User: The target is a DUF192 domain-containing protein from Aeromicrobium: MTRLIVDGRDVAPVEIADTARSRRRGLLGRDGIDGALWLRPCRHVHGLRMRFDLDIAHVTRSGHVIAVDVLRRNRLGSFQRGTASIIEAERGAFEQWGLVAGSHVAAEPAS

The starting binder is a nanobody: EVQLVESGGGQVETGGSLRLSCQASGSISDIVLMAWFRQRPGKEREFVATILVDDGFTTYGSSVKGRFTISRDNAKSTVYLQMNSLKPEDTAVYYCYAFTDMSQSWGQGTQVTVSS

The two are predicted to dock like this:
């Protein structure tokens, strides 16, 4: 299982959405997620038809978090210049992981 | 790349109706959703309505729900905003918007003016 690393800390499992189909699907049809979904490449997300609210992080190509926001169900996501990928999780998860603007994030295989 | 061209704006009396159109061209197969936003005088651009391309699911801003209807034709290249029961506070520049997971596109905007 791939792991989400925040500032060098292994905080959660992470699923990678790196195909057009997986990015378009996102978390649609789910009632939640254990850990995060990392959409790459991705610059925009929406919450239409989502069953739960999300934390979203805008991530640069180098893994730098430039912004975090809450995406409520049936709303469009925020826009941020410099976004190369987006991490989504259940609302409140980023606080538990210490994932904030200025964090560095990575995806690493479990050891 | 998606290009958007709005039409249908104009002046109308309170209680009247207008239908806005937005024709998309270019990489239209990449569009996930289309939407309308508006910018009222002295205000920031605000959400009006959106429609998902895949299944036609719609959402509306609270100030227009029940009065405005967003729709899309079967050719999937044109979206409409039917605006009924117009009020002076609906006076704004209306912008068409298209969203993909990699980009967004805005139209140039069309002025709607609702006189009392």

Where do they meet?

Model: The target offers helical Arg23 and Arg24, a loop stretch from Pro41 to Arg49, and loop residues Asn74, Leu76 and Phe79. All three of the binder's CDR loops take part, along with framework Phe37. Numbering is sequential along each chain, with no antibody scheme. Every structure and binding change here is computed rather than measured.

User: With the starting design as the current lead, are aspartate in place of Leu52 and tyrosine in place of Asp101 good or bad for binding?

Model: Very bad, by prediction. In the lead, CDR2's Leu52 rests against the target's Leu48 and Arg49, while CDR3's Asp101 forms a salt bridge with the target's Arg23. A greasy contact and a charge pair are replaced together, and the mutant has no reliable placement to show which matters more.

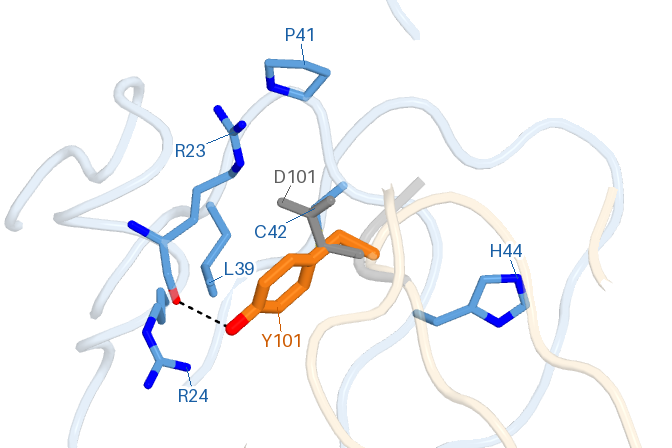
Tyrosine in place of Asp101 near the target's Arg23, Cys42 and His44, with the old side chain gray, the new one orange and target residues blue. These views use one predicted model apiece and draw its polar contacts as dashes; the discussion ignores those that don't recur across predictions.

User: Is the mutant with isoleucine in place of Phe57 and leucine in place of Thr59 a tighter or looser binder?

Model: Looser, the model predicts. In CDR2, Phe57 spans the target's Leu48, Arg49 and Asn74, and Thr59 also meets that asparagine. Aliphatic side chains may suit this partly polar surface less well, though the mutant's position is uncertain.

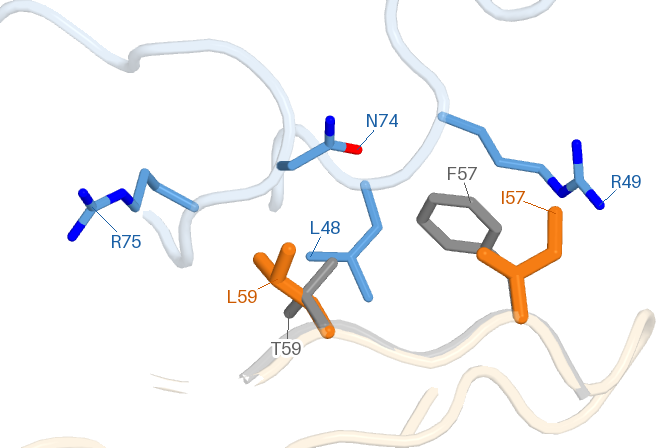
Isoleucine in place of Phe57 and leucine in place of Thr59, overlaid on the lead's pose by the target's Leu48, Arg49 and Asn74.

User: Would glutamine in place of Phe57 bind better or worse?

Model: Much worse, in the prediction. No convincing complex emerges, but this single edit isolates the position. A flexible amide probably cannot replace the broad, nonpolar ring lying against the target's Leu48 and Arg49.

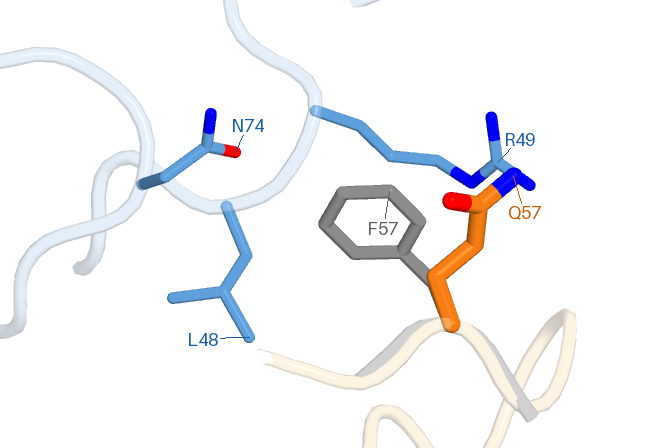
Glutamine in place of Phe57, overlaid on the lead's pose beside the target's Leu48, Arg49 and Asn74.

User: Would serine in place of Thr50 and threonine in place of Leu52 disrupt binding?

Model: Yes, severe disruption is predicted. Both original CDR2 residues touch the target's Leu48, and both replacements are smaller and more polar. They may leave that leucine poorly covered, although the model cannot place the mutant with confidence.

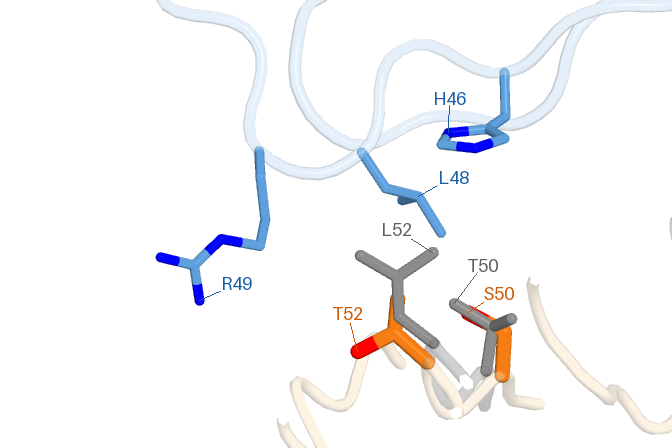
Serine in place of Thr50 and threonine in place of Leu52, near the target's His46, Leu48 and Arg49.

User: Do isoleucine in place of Leu52 and leucine in place of Asp55 weaken the interaction?

Model: Yes, the computed interaction is far weaker. CDR2's Asp55 pairs with the target's Arg49, a salt bridge leucine cannot make, and isoleucine shifts the branching of another side chain touching that arginine. Either could matter, and the new contacts are unresolved.

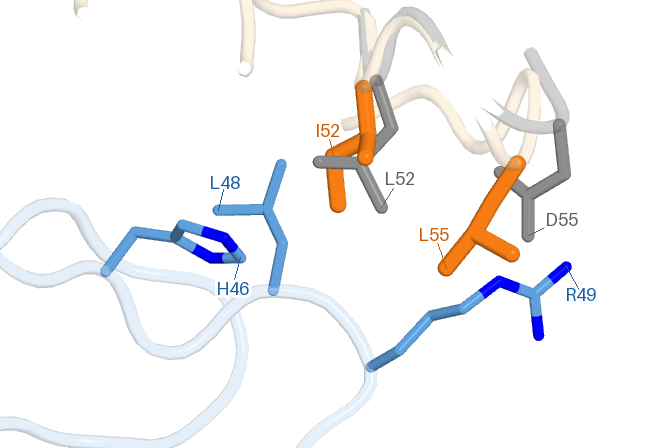
Isoleucine in place of Leu52 and leucine in place of Asp55, overlaid on the lead's pose near the target's Leu48 and Arg49.

User: Does tyrosine in place of both Phe57 and Phe99 sacrifice binding strength?

Model: Yes, predicted strength falls. CDR3's Phe99 lies along the target's His44, Val45 and His46, while Phe57 covers the target's Leu48. Each ring gains a hydroxyl that would need room and a polar partner if buried, but no trustworthy pose shows whether that is the trouble.

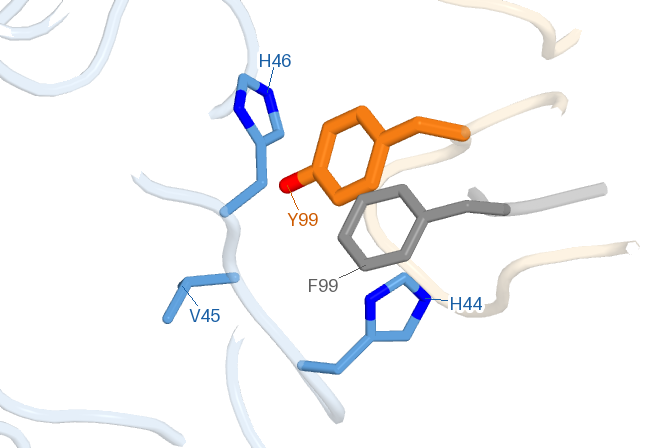
Tyrosine in place of Phe99 beside the target's His44, Val45 and His46.

User: Is glycine in place of Ser103 good or bad for binding?

Model: Neither, by prediction. This CDR3 position only grazes the target's His44 before and after, so the serine side chain seems to contribute little. The current lead stays.

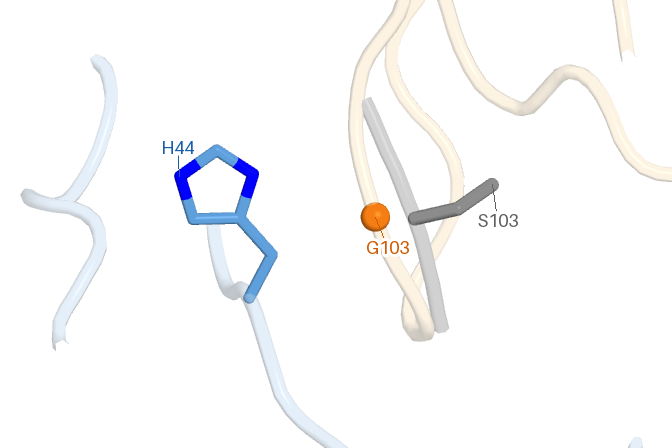
Glycine in place of Ser103 near the target's His44.

User: Is binding tighter or looser with glutamate in place of Phe57 and tryptophan in place of Gln104?

Model: Far looser, as modelled, with no dependable pose. Glutamate might seem to suit the target's Arg49, but it removes the ring against the target's Leu48. Tryptophan also adds bulk where CDR3's Gln104 meets the target's His44 and Phe79, so the blame cannot be divided.

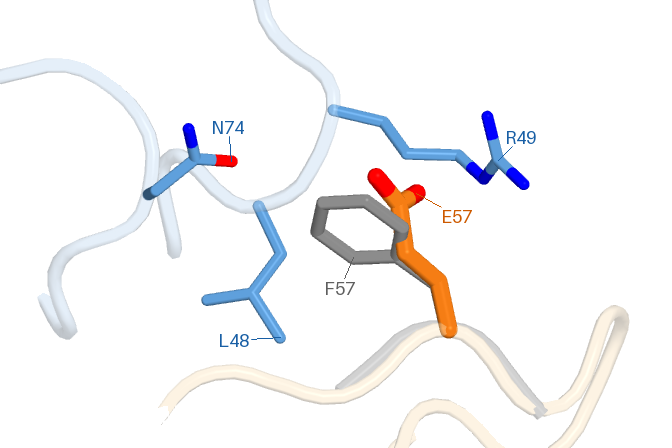
Glutamate in place of Phe57, overlaid on the lead's pose by the target's Leu48, Arg49 and Asn74.

User: Would tyrosine in place of Thr50 bind better or worse?

Model: Worse, the model expects. The compact threonine sits against the target's Leu48, and a large ring may crowd that spot. This is an inference, since the mutant's docking is unclear.

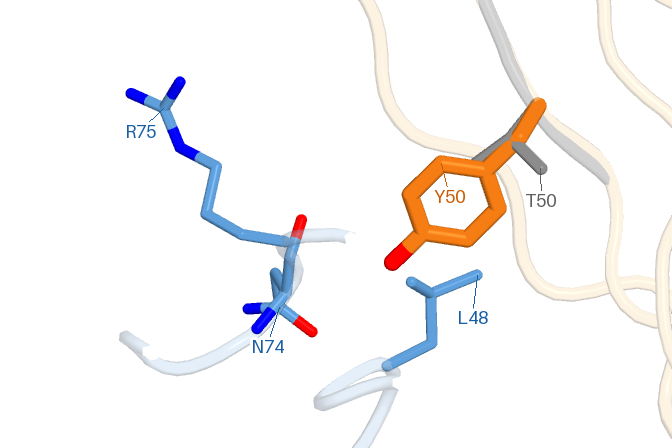
Tyrosine in place of Thr50, overlaid on the lead's pose near the target's Leu48, Asn74 and Arg75.

User: Would histidine in place of Thr100 and asparagine in place of Asp101 disrupt binding?

Model: Yes, predicted binding suffers. CDR3's Thr100 only brushes the target's His44. Asp101 pairs with the target's Arg23 and makes backbone hydrogen bonds to its Arg43 and His44. Asparagine drops the charge and histidine adds bulk, but without a settled pose neither can be singled out.

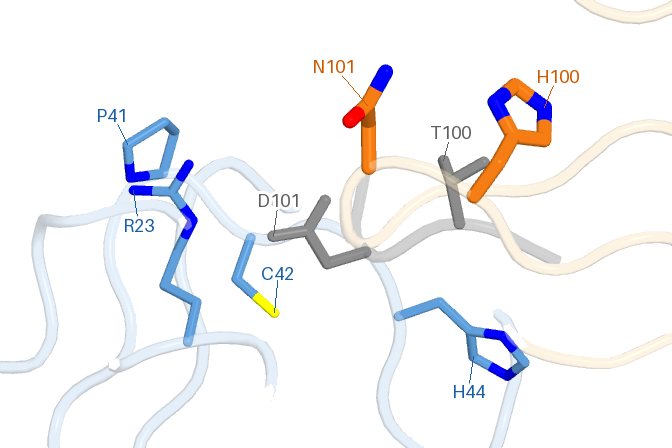
Histidine in place of Thr100 and asparagine in place of Asp101, near the target's Arg23, Cys42 and His44.

User: Does methionine in place of Phe99 weaken the interaction?

Model: No, the predicted interaction tightens, and this mutant becomes the current lead. Methionine meets the same target residues, His44, Val45 and His46, and its flexible chain may follow that stretch better than a rigid ring. The binder's Asp54 also now nestles against the target's Arg24, adding to their existing salt bridge.

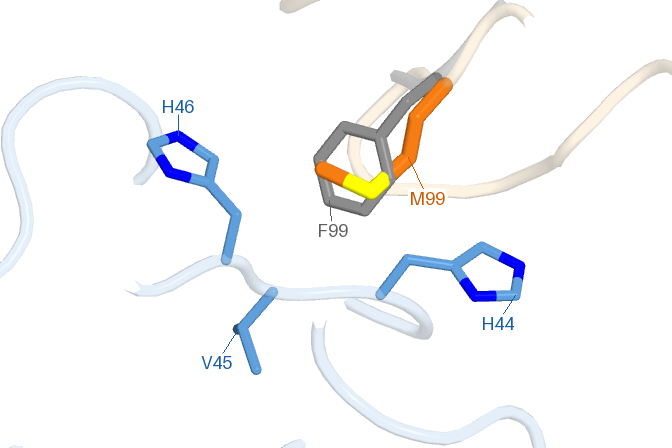
Methionine in place of Phe99 beside the target's His44, Val45 and His46.

User: Do serine in place of Thr50 and tyrosine in place of Asp54 sacrifice binding strength?

Model: Yes, a great deal of predicted strength goes. In this lead, Thr50 touches the target's Leu76 and CDR2's Asp54 pairs with the target's Arg24. Losing a methyl group, a charge or both could be responsible, as the mutant finds no clear placement.

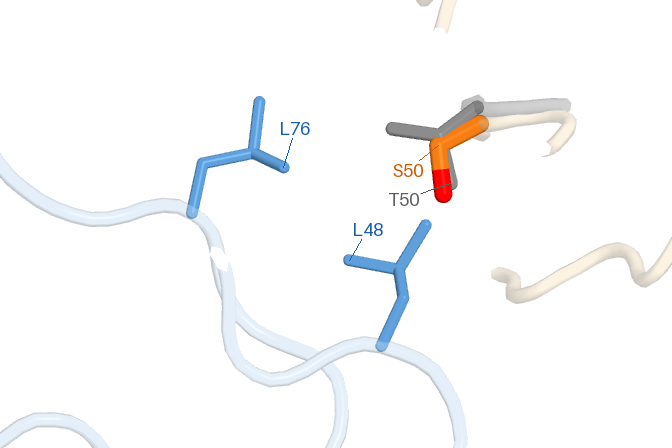
Serine in place of Thr50 near the target's Leu48 and Leu76.

User: Are phenylalanine in place of Tyr97 and tyrosine in place of Asp101 good or bad for binding?

Model: Good, by prediction, and both pass into the current lead. CDR3's Phe97 keeps the contact with the target's Leu76, a nonpolar partner with no use for a hydroxyl. Tyr101 trades the salt bridge for packing against the target's Arg23 and Cys42, keeping its backbone hydrogen bonds. The binder's Gln104 gains a hydrogen bond to the target's His44. Neither edit earns the credit alone, but tyrosine's acceptance here casts suspicion on the earlier aspartate in place of Leu52.

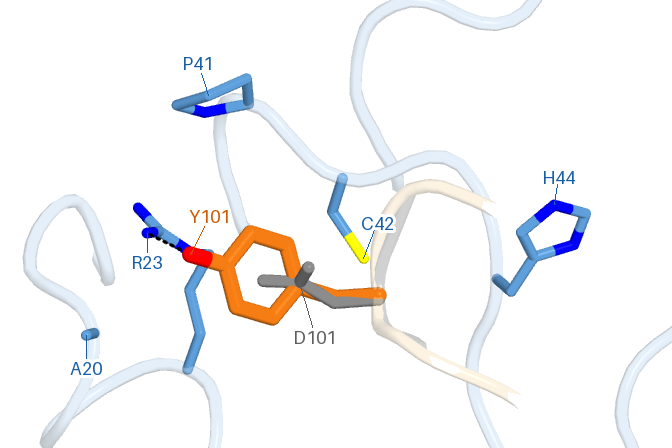
Tyrosine in place of Asp101 among the target's Arg23, Pro41, Cys42 and His44.

User: Is the mutant with aspartate in place of both Ile31 and Tyr101 tighter or looser?

Model: Looser, in the model. Asp101 regains its salt bridge to the target's Arg23. In CDR1, however, Asp31 merely rests against the target's Arg24, without the backbone hydrogen bond Ile31 makes there. The binder's Met99 also loses touch with the target's Val45.

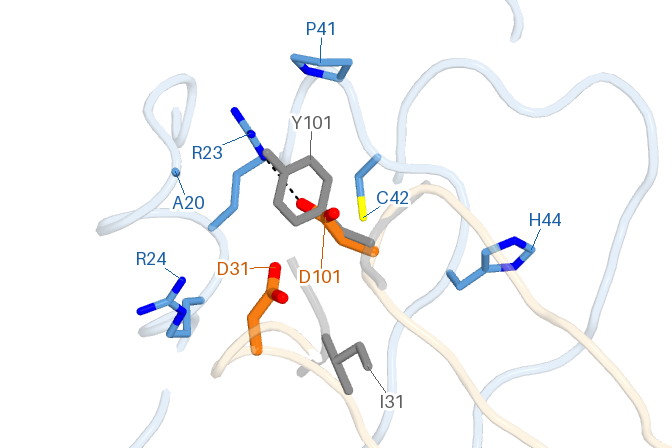
Aspartate in place of Ile31 and Tyr101, near the target's Arg23, Arg24 and His44.

User: Would glutamate in place of Tyr101 and arginine in place of Ser103 bind better or worse?

Model: Far worse, the model predicts. Glu101 keeps the backbone bonds and forms a salt bridge with the target's Arg23, while Arg103 makes a backbone hydrogen bond with the target's His44. The binder's Gln104 loses its bond to that histidine and gains contact with the target's Phe79. These contacts hardly explain so large a drop, though added positive charge near an arginine-rich site may contribute.

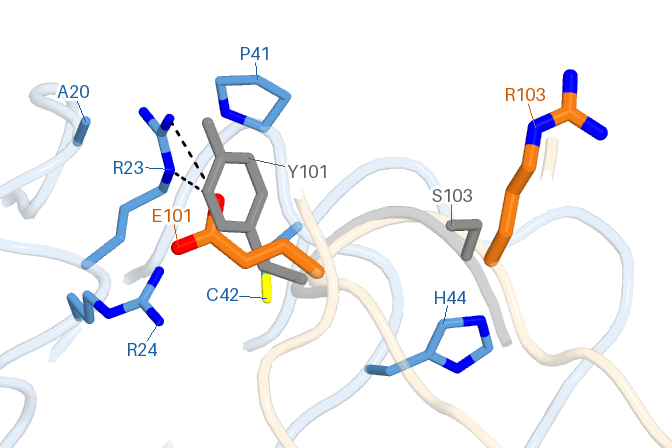
Glutamate in place of Tyr101 and arginine in place of Ser103, near the target's Arg23, Arg24 and His44.

User: Would valine in place of Leu33 and aspartate in place of Tyr101 disrupt binding?

Model: No, they enhance predicted binding, giving a new current lead. CDR1's Val33 keeps leucine's contacts with the target's His46 and Leu76 and adds its Leu48, which the binder's Leu52 no longer touches. Asp101 restores the salt bridge to the target's Arg23. The smaller valine may seat the loop more snugly, but its share is not isolated.

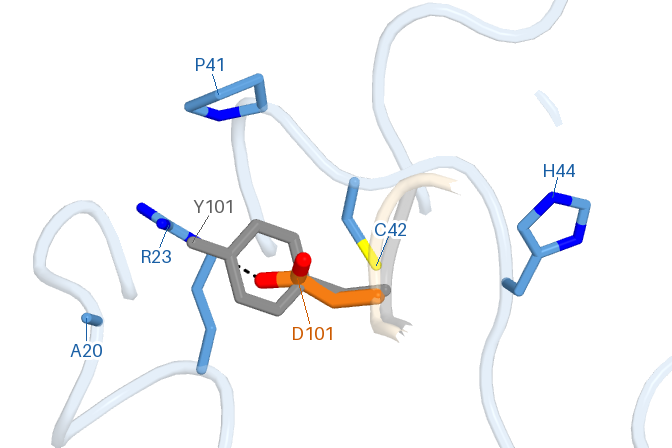
Aspartate in place of Tyr101 near the target's Arg23, Cys42 and His44.

User: Do leucine in place of Val33 and tryptophan in place of Asp54 weaken the interaction?

Model: Yes, the computed interaction weakens sharply. Leu33 reaches the same target residues as valine, but Trp54 makes no lasting contact. The target's Arg24 loses both its salt bridge and its backbone hydrogen bond with the binder's Ile31. That probably outweighs the contacts the binder's Thr50 and Leu52 regain with the target's Leu48.

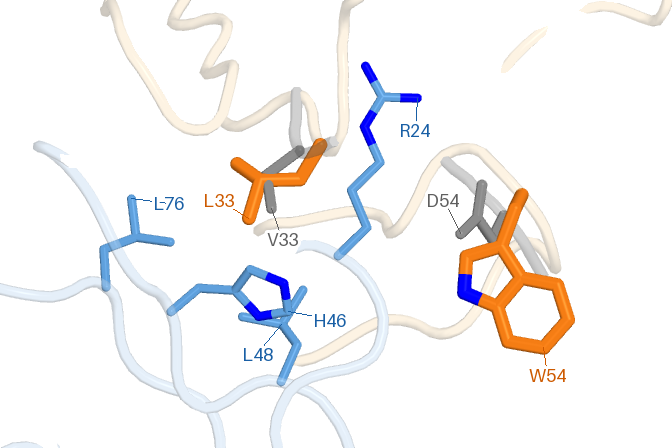
Leucine in place of Val33 and tryptophan in place of Asp54, with the target's Arg24, His46, Leu48 and Leu76.

User: Does aspartate in place of Ile31, by itself, sacrifice binding strength?

Model: Yes, the predicted loss is large. Again the backbone hydrogen bond with the target's Arg24 gives way to simple contact, and no salt bridge forms. The binder's Asp55 packs less against the target's Arg49, and gains elsewhere, including a bond from the binder's Thr59 to the target's Asn74 backbone, do not compensate. Isoleucine may hold CDR1 in the shape its hydrogen bond needs.

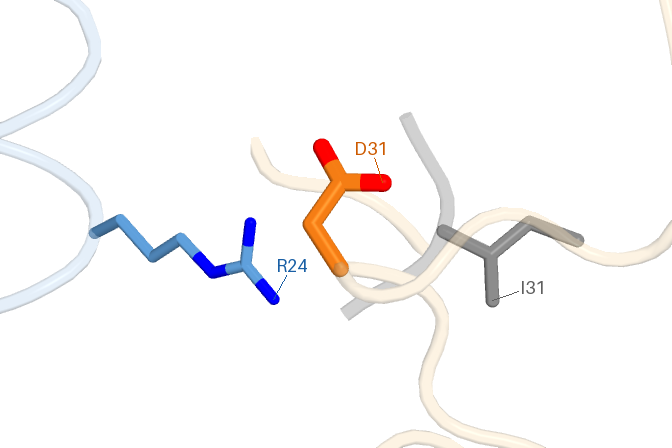
Aspartate in place of Ile31 beside the target's Arg24.

User: Are methionine in place of Phe97 and histidine in place of Met102 good or bad for binding?

Model: Very bad, by prediction. Met97 scarcely reaches the target's Leu76, which the ring covers. In the same loop, Met102 lies along the target's Pro41, Cys42 and Arg43, whereas histidine only skims its Arg43 and His44. Two packing contacts fade together, and both probably contribute.

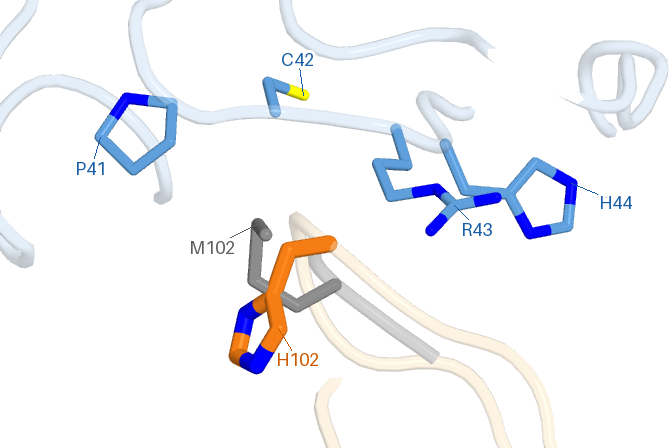
Histidine in place of Met102 near the target's Pro41, Cys42, Arg43 and His44.

User: Which design comes out best overall?

Model: The current lead, with valine in place of Leu33, phenylalanine in place of Tyr97 and methionine in place of Phe99. It is predicted to bind far better than the start, with moderate confidence in the interface.

Its sequence is: EVQLVESGGGQVETGGSLRLSCQASGSISDIVVMAWFRQRPGKEREFVATILVDDGFTTYGSSVKGRFTISRDNAKSTVYLQMNSLKPEDTAVYYCFAMTDMSQSWGQGTQVTVSS

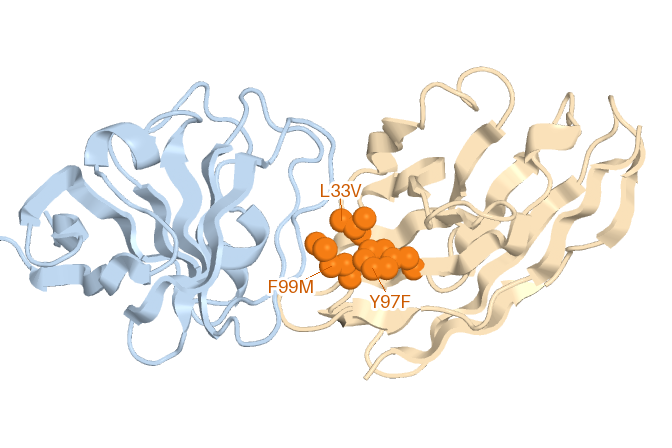
The final complex, with the target pale blue, the binder pale orange and side chains that differ from the start as orange spheres.

User: What does this target want from a binder?

Model: The predictions favor well-fitted nonpolar side chains bordered by acids. On the binder, that means compact Val33 against the target's His46, Leu48 and Leu76, with Phe97 and Phe37 also on that last leucine. Flexible Met99 and Met102 follow the target's Pro41 to His46, and Gln104 hydrogen-bonds to its His44. In CDR2 they favor Phe57 over the target's Leu48, Arg49 and Asn74, alongside small Thr50 and nonpolar Leu52.

The binder's Asp54, Asp55 and Asp101 pair with the target's Arg24, Arg49 and Arg23 respectively. Position 101 also accepts tyrosine, and its backbone bonds persist in every well-placed mutant. Binder position 103 tolerates glycine.

The clearest things to avoid are aspartate at binder position 31, glutamine at 57 and tyrosine at 50. Aromatics at 54 and replacements for Leu52 or Asp55 also look unfavorable, though they appear only in paired edits. An acid near an arginine is no guarantee of better predicted binding, especially when it costs existing packing or a backbone hydrogen bond.